Reading the interface of a minibinder against a DinB-like protein

The starting design is a 93-residue minibinder that lays its third and fourth helices, along with nearby loops, against a largely helical face of a DinB-like domain-containing protein from Pedobacter.

Target sequence: MTKQDYIHIYERDLQRLITEMEAYGQQEEIWLTAPGISNTAGHLTQHLIGNLRTFVCLPMGGFPYERDREAEFKAVRFTYEALLKELYALKADVKTSIEKLEDLDAAYPIEVKEVYEGQTNDFMLCHLLAHLAYHTGQINYHRRLLTK

Starting design: SSYSEEEKIEVFARAIERISKGDKEASELMKDFLKRLMPGVDDLVINALVKHMAKMSKGGKGFAKFFFEDFMDDNMDELFKEFKEELEEIEKQ

Modelled complex:
Amino acid sequence: MTKQDYIHIYERDLQRLITEMEAYGQQEEIWLTAPGISNTAGHLTQHLIGNLRTFVCLPMGGFPYERDREAEFKAVRFTYEALLKELYALKADVKTSIEKLEDLDAAYPIEVKEVYEGQTNDFMLCHLLAHLAYHTGQINYHRRLLTK
Amino acid sequence: SSYSEEEKIEVFARAIERISKGDKEASELMKDFLKRLMPGVDDLVINALVKHMAKMSKGGKGFAKFFFEDFMDDNMDELFKEFKEELEEIEKQ
């Protein structure tokens, strides 16, 4: 995939996530629980913000961020309005971060836990894009099955 | 889960090692697994992930651990069982 491919697909997929979150008829419904659901749409959205802020915006764009991964899943950190505001900001900052990359084949600038040493920016963007799309699909089904 | 996190990581890492050595059957198995695990992800993204696995000279276990941390809260036991069994079939050839 090219750098321009990543810019286009991330912008599209982050907009799809924004559109899914805007499609809830009642804002509190993003926090609905049900049997067989591991995480609510609100928690998955908090997780996606933390994930992309940590692994794209900080190391590639230089945007400061201090992650609390546990809180992404265990707390209601944001109101619905605040989540949408964060998503729009995230979409802009991810684009800026990818635009700043000089070489996709260069070593990823941050070593994260037990991730393979020598990971490239290309590999990390590919993995994180799949992760974004996966959770957006879970949010789509959360909305469709738990709301009318 | 019927499978420990460590067992999932080890099996996944074995598949990545075969992919990195040019095993086309292991590559196709991985693509099928990822498509079924992540329905709705573009085939372009799935193919790019497996292409990156083919370039891994070391550290398939490190990536496997990183990968499963992002997907640990999903029930994948049945899909993983199928993946493990098919990988073992490939390994017996």

Binder residues M38, V41 and V45 gather around target A130. Further along, binder L49 and H52 meet target C126, while the binder's F63, F66 and F71 cover a strip running from target F123 to Y134. Binder D42 forms a salt bridge with target R12.

All structures and changes in binding here are computed predictions, unconfirmed by measurement. Each candidate is made from, and compared with, the best design so far, called the parent sequence.

What happens with F66W and E69L together? Both sit in binder helix 4, where F66 rests on target V115, M124 and H127, and E69 has a backbone hydrogen bond with target R69.

Prediction: The pair is tolerated, and the parent sequence stays. W66 keeps the same partners and adds target Q119, while L69 has no lasting contact. Either both edits matter little or their effects cancel.

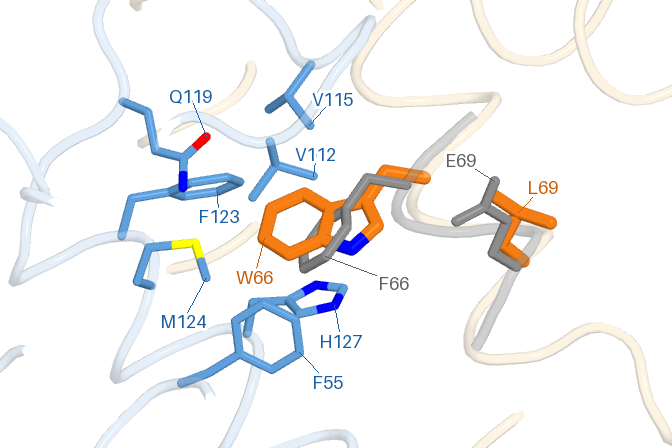
F66W and E69L with target V115, Q119, M124 and H127; old side chains are gray, new ones orange and target residues blue. These views use one predicted model apiece and draw its polar contacts as dashes; some don't hold up in repeat predictions, and the text doesn't count them.

In helix 3, binder H52 lies against target D122, F123 and C126. How does H52M fare?

Prediction: This candidate comes out behind. Methionine touches the same residues, so the contacts alone do not explain the loss. The flat shape or polarity of the histidine ring may matter.

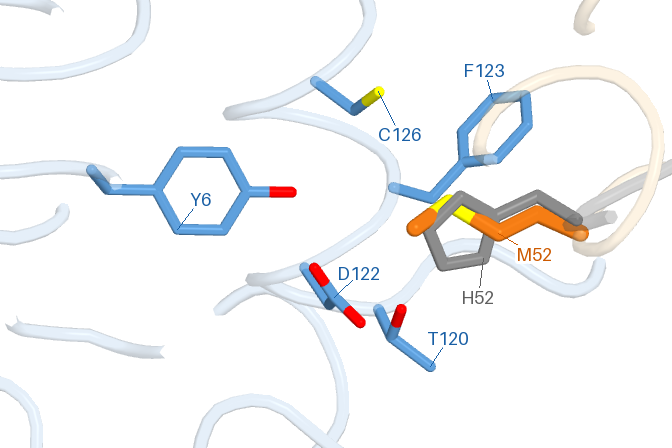
H52M beside target D122, F123 and C126.

What if H52Y is combined with L49S, which replaces a helix 3 leucine resting on target C126 and H127?

Prediction: The modelled interaction gets much weaker. The binder cannot be placed reliably, so there are no new contacts to read. Lost nonpolar surface and crowding by tyrosine are both possible causes.

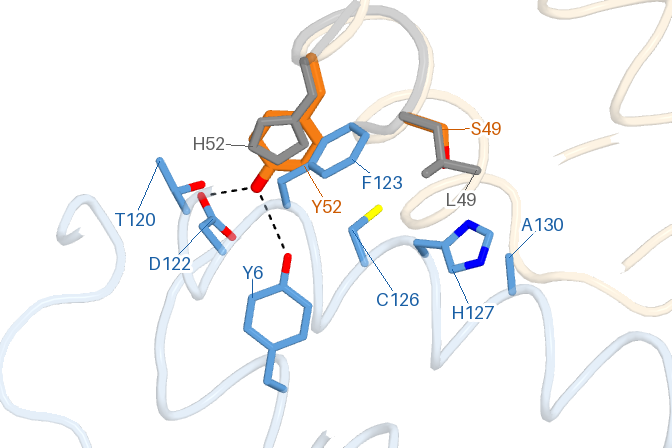
L49S and H52Y with target D122, F123, C126 and H127.

Binder K58 sits in a loop with no stable hold on the target. Does K58R make a difference?

Prediction: Computed binding is unchanged. Arginine keeps the positive charge and only grazes target Y116, probably too lightly to count.

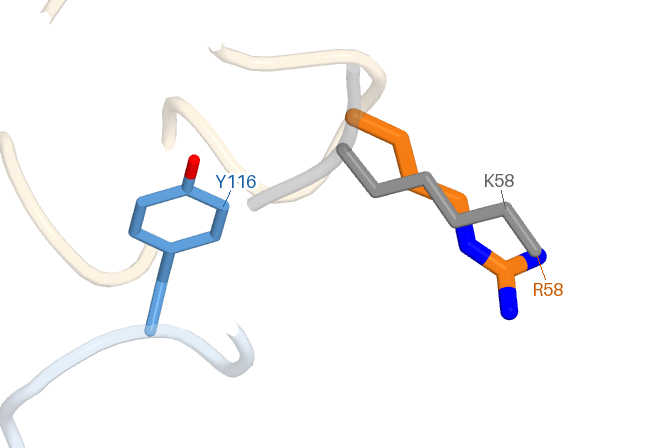
K58R near target Y116.

Binder V41, in the loop before helix 3, leans on target A130. What does V41A do?

Prediction: The edit is strongly advantageous, and this candidate becomes the parent sequence. Alanine merely brushes target A133, but binder L37 now meets target Y134, binder D42 reaches target I9, and binder F66 meets target F123. Some contacts go, including binder M56 with target F123. Removing valine, which branches next to the backbone, may let the loop and its neighbours settle differently.

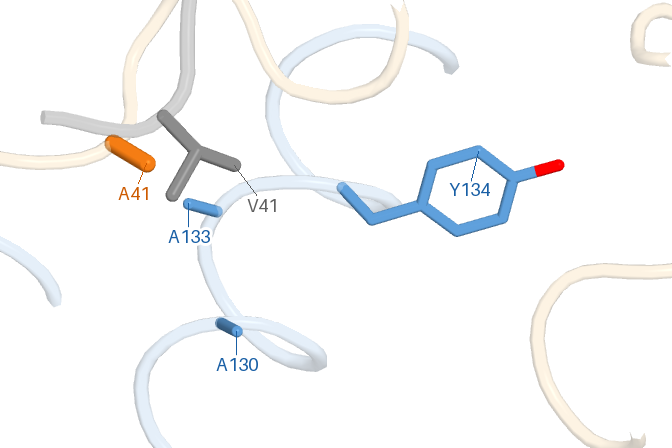
V41A with target A130, A133 and Y134.

With A41 in place, binder H52 lies on target D122 and F123. How does H52I compare?

Prediction: Modelled binding is much weaker. Isoleucine touches both residues and target C126 too, while binder D42 loses target I9. A branched hydrocarbon is plausibly a poor neighbour for the target's charged D122.

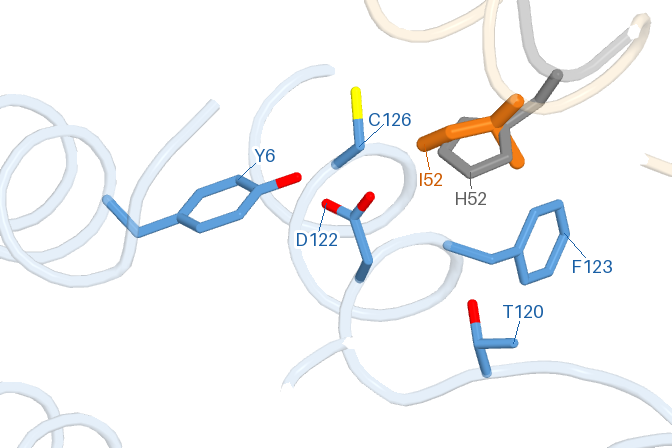
H52I beside target D122, F123 and C126.

The binder's loop residue M56 now lacks a regular partner. What follows from M56H?

Prediction: The candidate comes out level and is not kept. Histidine only skims target G118, which suggests a peripheral position.

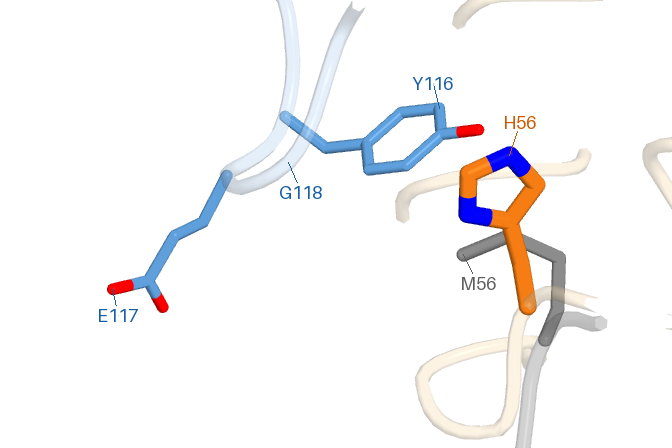
M56H near target Y116, E117 and G118.

Binder E69 also makes no lasting contact in this parent sequence. Does removing its charge with E69Q matter?

Prediction: The modelled interaction holds steady. Glutamine finds no partner either, so the charge here appears to contribute little.

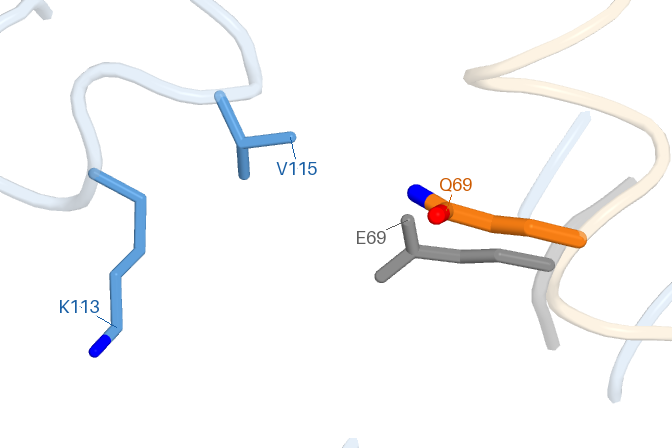
E69Q with target K113 and V115.

Binder F67, in helix 4, touches target H127, and binder D73, in the following loop, hydrogen-bonds to target Y134. What comes of F67M with D73S?

Prediction: The two edits are tolerated but not carried forward. M67 contacts target F123 as well as H127, while S73 gives up the hydrogen bond. That bond may be dispensable, or the added packing may offset it.

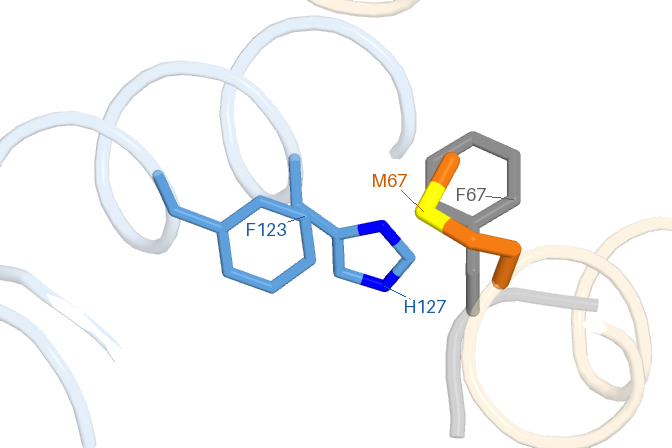
F67M beside target F123 and H127.

What about E69D, which keeps the charge of the unengaged binder glutamate on a shorter side chain?

Prediction: Expected binding stays about the same. Aspartate has no steady partner on the target, so side-chain length seems to matter as little as charge here.

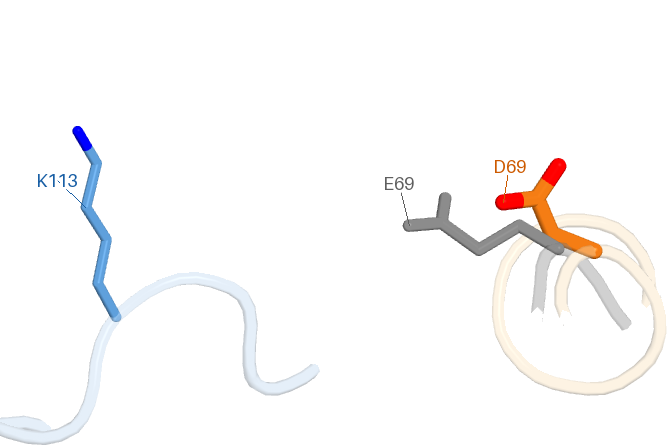
E69D near target K113.

H52Q puts a polar amide where the binder's histidine meets target D122 and F123. How does that exchange turn out?

Prediction: It is severely damaging. Glutamine hydrogen-bonds to target D122 and still touches F123, while binder D42 loses target I9. Polarity alone is apparently insufficient. Together with methionine and isoleucine, this points to the particular fit of histidine's compact ring.

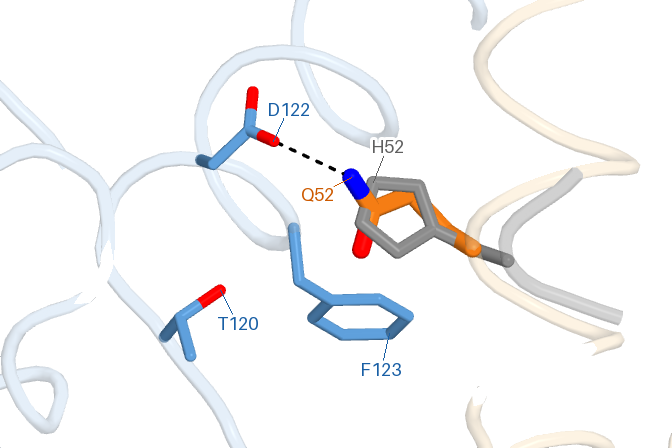
H52Q with target T120, D122 and F123.

Binder E25, in helix 2, has no regular target contact, whereas binder F66 nestles among target Y116, F123, M124 and H127. What is the effect of E25K with F66M?

Prediction: The candidate is neither ahead nor behind. K25 remains unengaged, and M66 lies on target V115, F123 and H127. A flexible nonpolar side chain seems able to stand in for the ring.

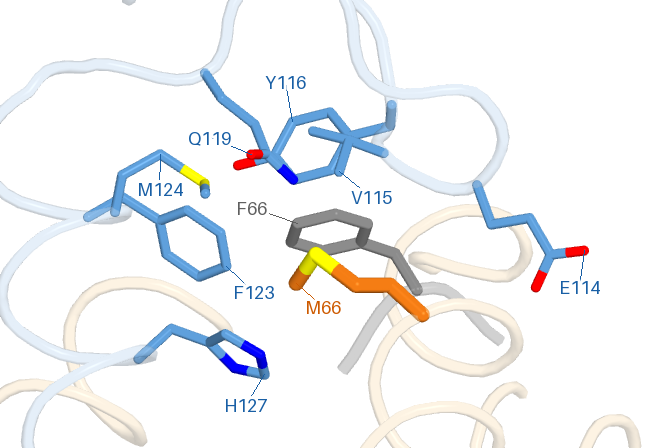
F66M among target V115, Y116, F123, M124 and H127.

In helix 4, binder F63 rests against target F123. How does the interface respond to F63L?

Prediction: Computed binding is unchanged, and the parent sequence still carries only V41A. Leucine keeps target F123 and adds Y116, suggesting that this contact needs nonpolar bulk more than an aromatic ring.

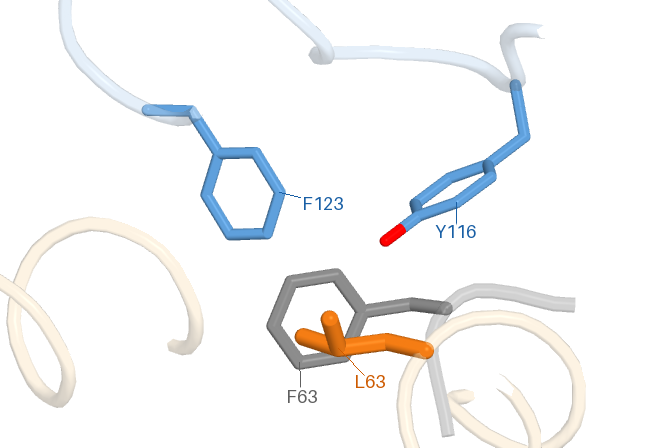
F63L beside target Y116 and F123.

Binder A41 just brushes target A133, and binder F63 sits on target F123. What happens with A41L and F63Y together?

Prediction: Modelled binding is stronger, and both edits enter the parent sequence. L41 spreads over target L129, A130 and A133. Y63 packs against target F123 and H127, hydrogen-bonds to that histidine, and makes a backbone-to-backbone hydrogen bond with target V115. Leucine branches further from the backbone than valine and may cover the nonpolar patch more comfortably, while tyrosine adds a polar tip. Neither edit can take the credit alone.

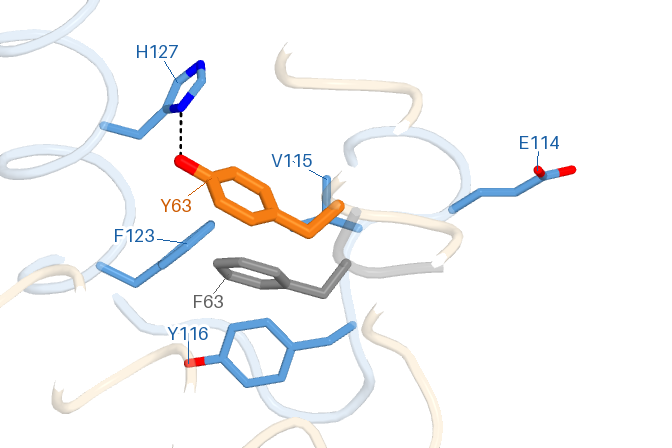
F63Y with target V115, F123 and H127.

Binder F71, in helix 4, covers target H127, A130, H131 and Y134, with a backbone hydrogen bond to the last. What if F71Y is paired with Y63F, which removes the hydroxyl beside target H127?

Prediction: The combination is tolerated, leaving the parent sequence as it is. F63 touches target Y116 and F123 without the hydrogen bonds. Y71 bonds to the backbone of target H131 and lies against H131 and Y134. The hydroxyl at binder position 63 may be inessential, unless the new one compensates.

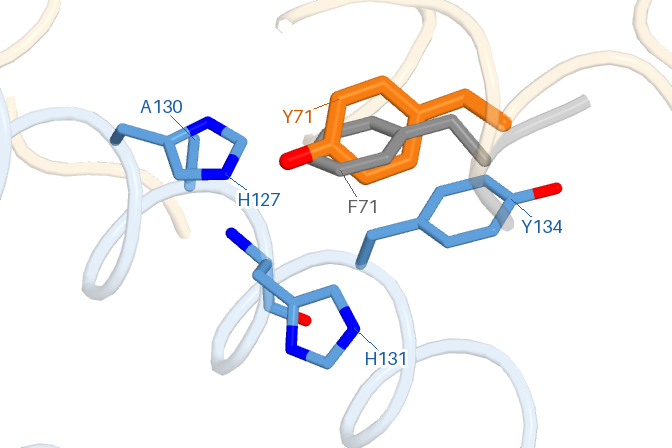
F71Y among target H127, A130, H131 and Y134.

Just past helix 4, binder M72 makes only glancing contact with target Y134. What does removing its side chain with M72G do?

Prediction: The candidate comes out ahead and becomes the parent sequence. Glycine itself hardly touches target Y134, but binder D73 gains a backbone hydrogen bond with target S38, and binder D74 a hydrogen bond with target Q138. Glycine's backbone freedom probably helps the loop present these neighbours.

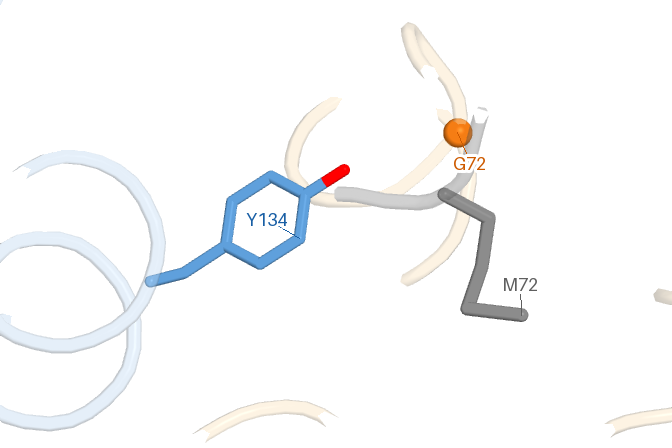
M72G near target Y134.

In helix 3, binder V45 sits among target I9, C126 and L129. How does the longer side chain of V45M fare?

Prediction: Computed binding is sharply reduced. Methionine keeps target C126 and L129 but loses I9. Binder D42 also leaves target I9, and binder L41 comes away from target L129 and A133. The extra length likely displaces the adjoining loop.

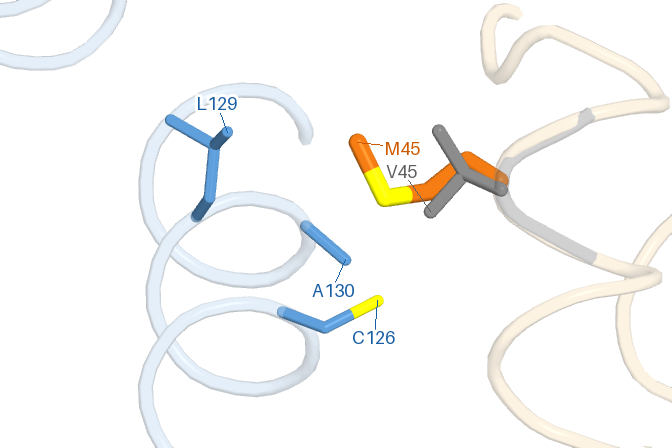
V45M with target C126, L129 and A130, the old binder laid onto the new pose.

Binder L49 now rests on target F123 and C126. What results from the polar replacement L49Q?

Prediction: The edit is tolerated but not adopted. Glutamine retains target C126, though binder H52 loses a hydrogen bond to target D122. Leucine seems not to be strictly required, but this does not show which edit drove the earlier result for L49S with H52Y.

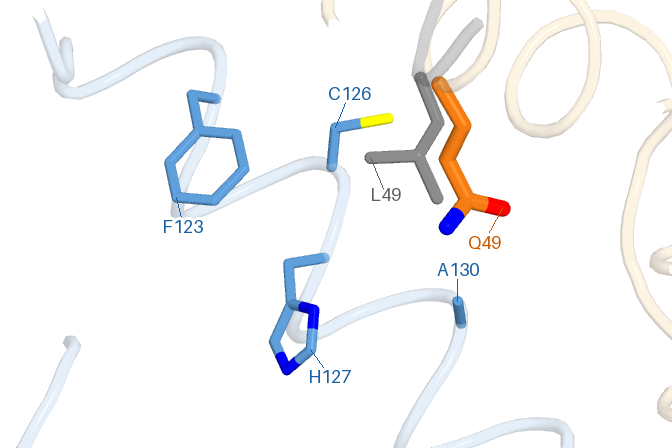
L49Q beside target F123, C126 and H127.

The best design overall is the M72G candidate, which differs from the start by V41L, F63Y and M72G. Its predicted binding is much stronger than that of the starting design, and its interface is modelled with confidence.

Final design: SSYSEEEKIEVFARAIERISKGDKEASELMKDFLKRLMPGLDDLVINALVKHMAKMSKGGKGYAKFFFEDFGDDNMDELFKEFKEELEEIEKQ

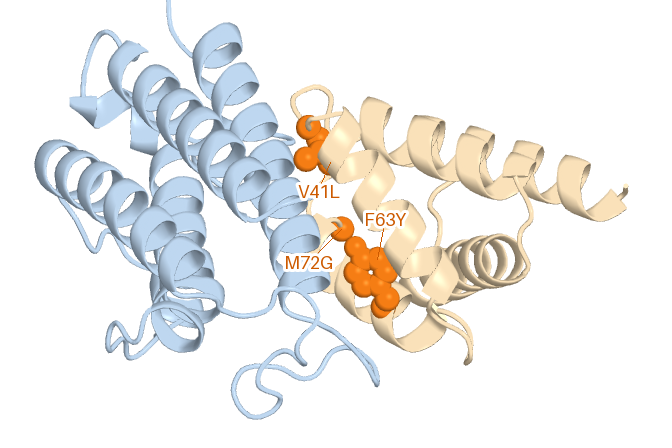
The whole final complex, with the target pale blue, the binder pale orange and side chains that differ from the start as orange spheres.

Against this target, the predictions favor nonpolar packing along the helical strip from target F123 to Y134, supported by polar contacts. They favor histidine at binder position 52, against target D122 and F123, and a compact valine at 45, among target I9, C126 and L129. At binder position 41, alanine is preferred to valine, and leucine does better still when paired with tyrosine at 63. Glycine at 72 is favored, probably because it helps binder D73 and D74 reach target S38 and Q138.

Binder positions 63, 66 and 71 supply broad packing and accept the other bulky, mostly nonpolar side chains tried, though these often came in pairs of edits. Binder M38 on target A130 and Y134, and the salt bridge from binder D42 to target R12, appear in both the starting and final designs, but neither residue is varied. Edits at binder positions 56, 58 and 69 change little. The predictions argue against replacing binder H52, lengthening V45 to methionine or combining L49S with H52Y, and against judging an edit by its own contacts without checking what its neighbours gain or lose.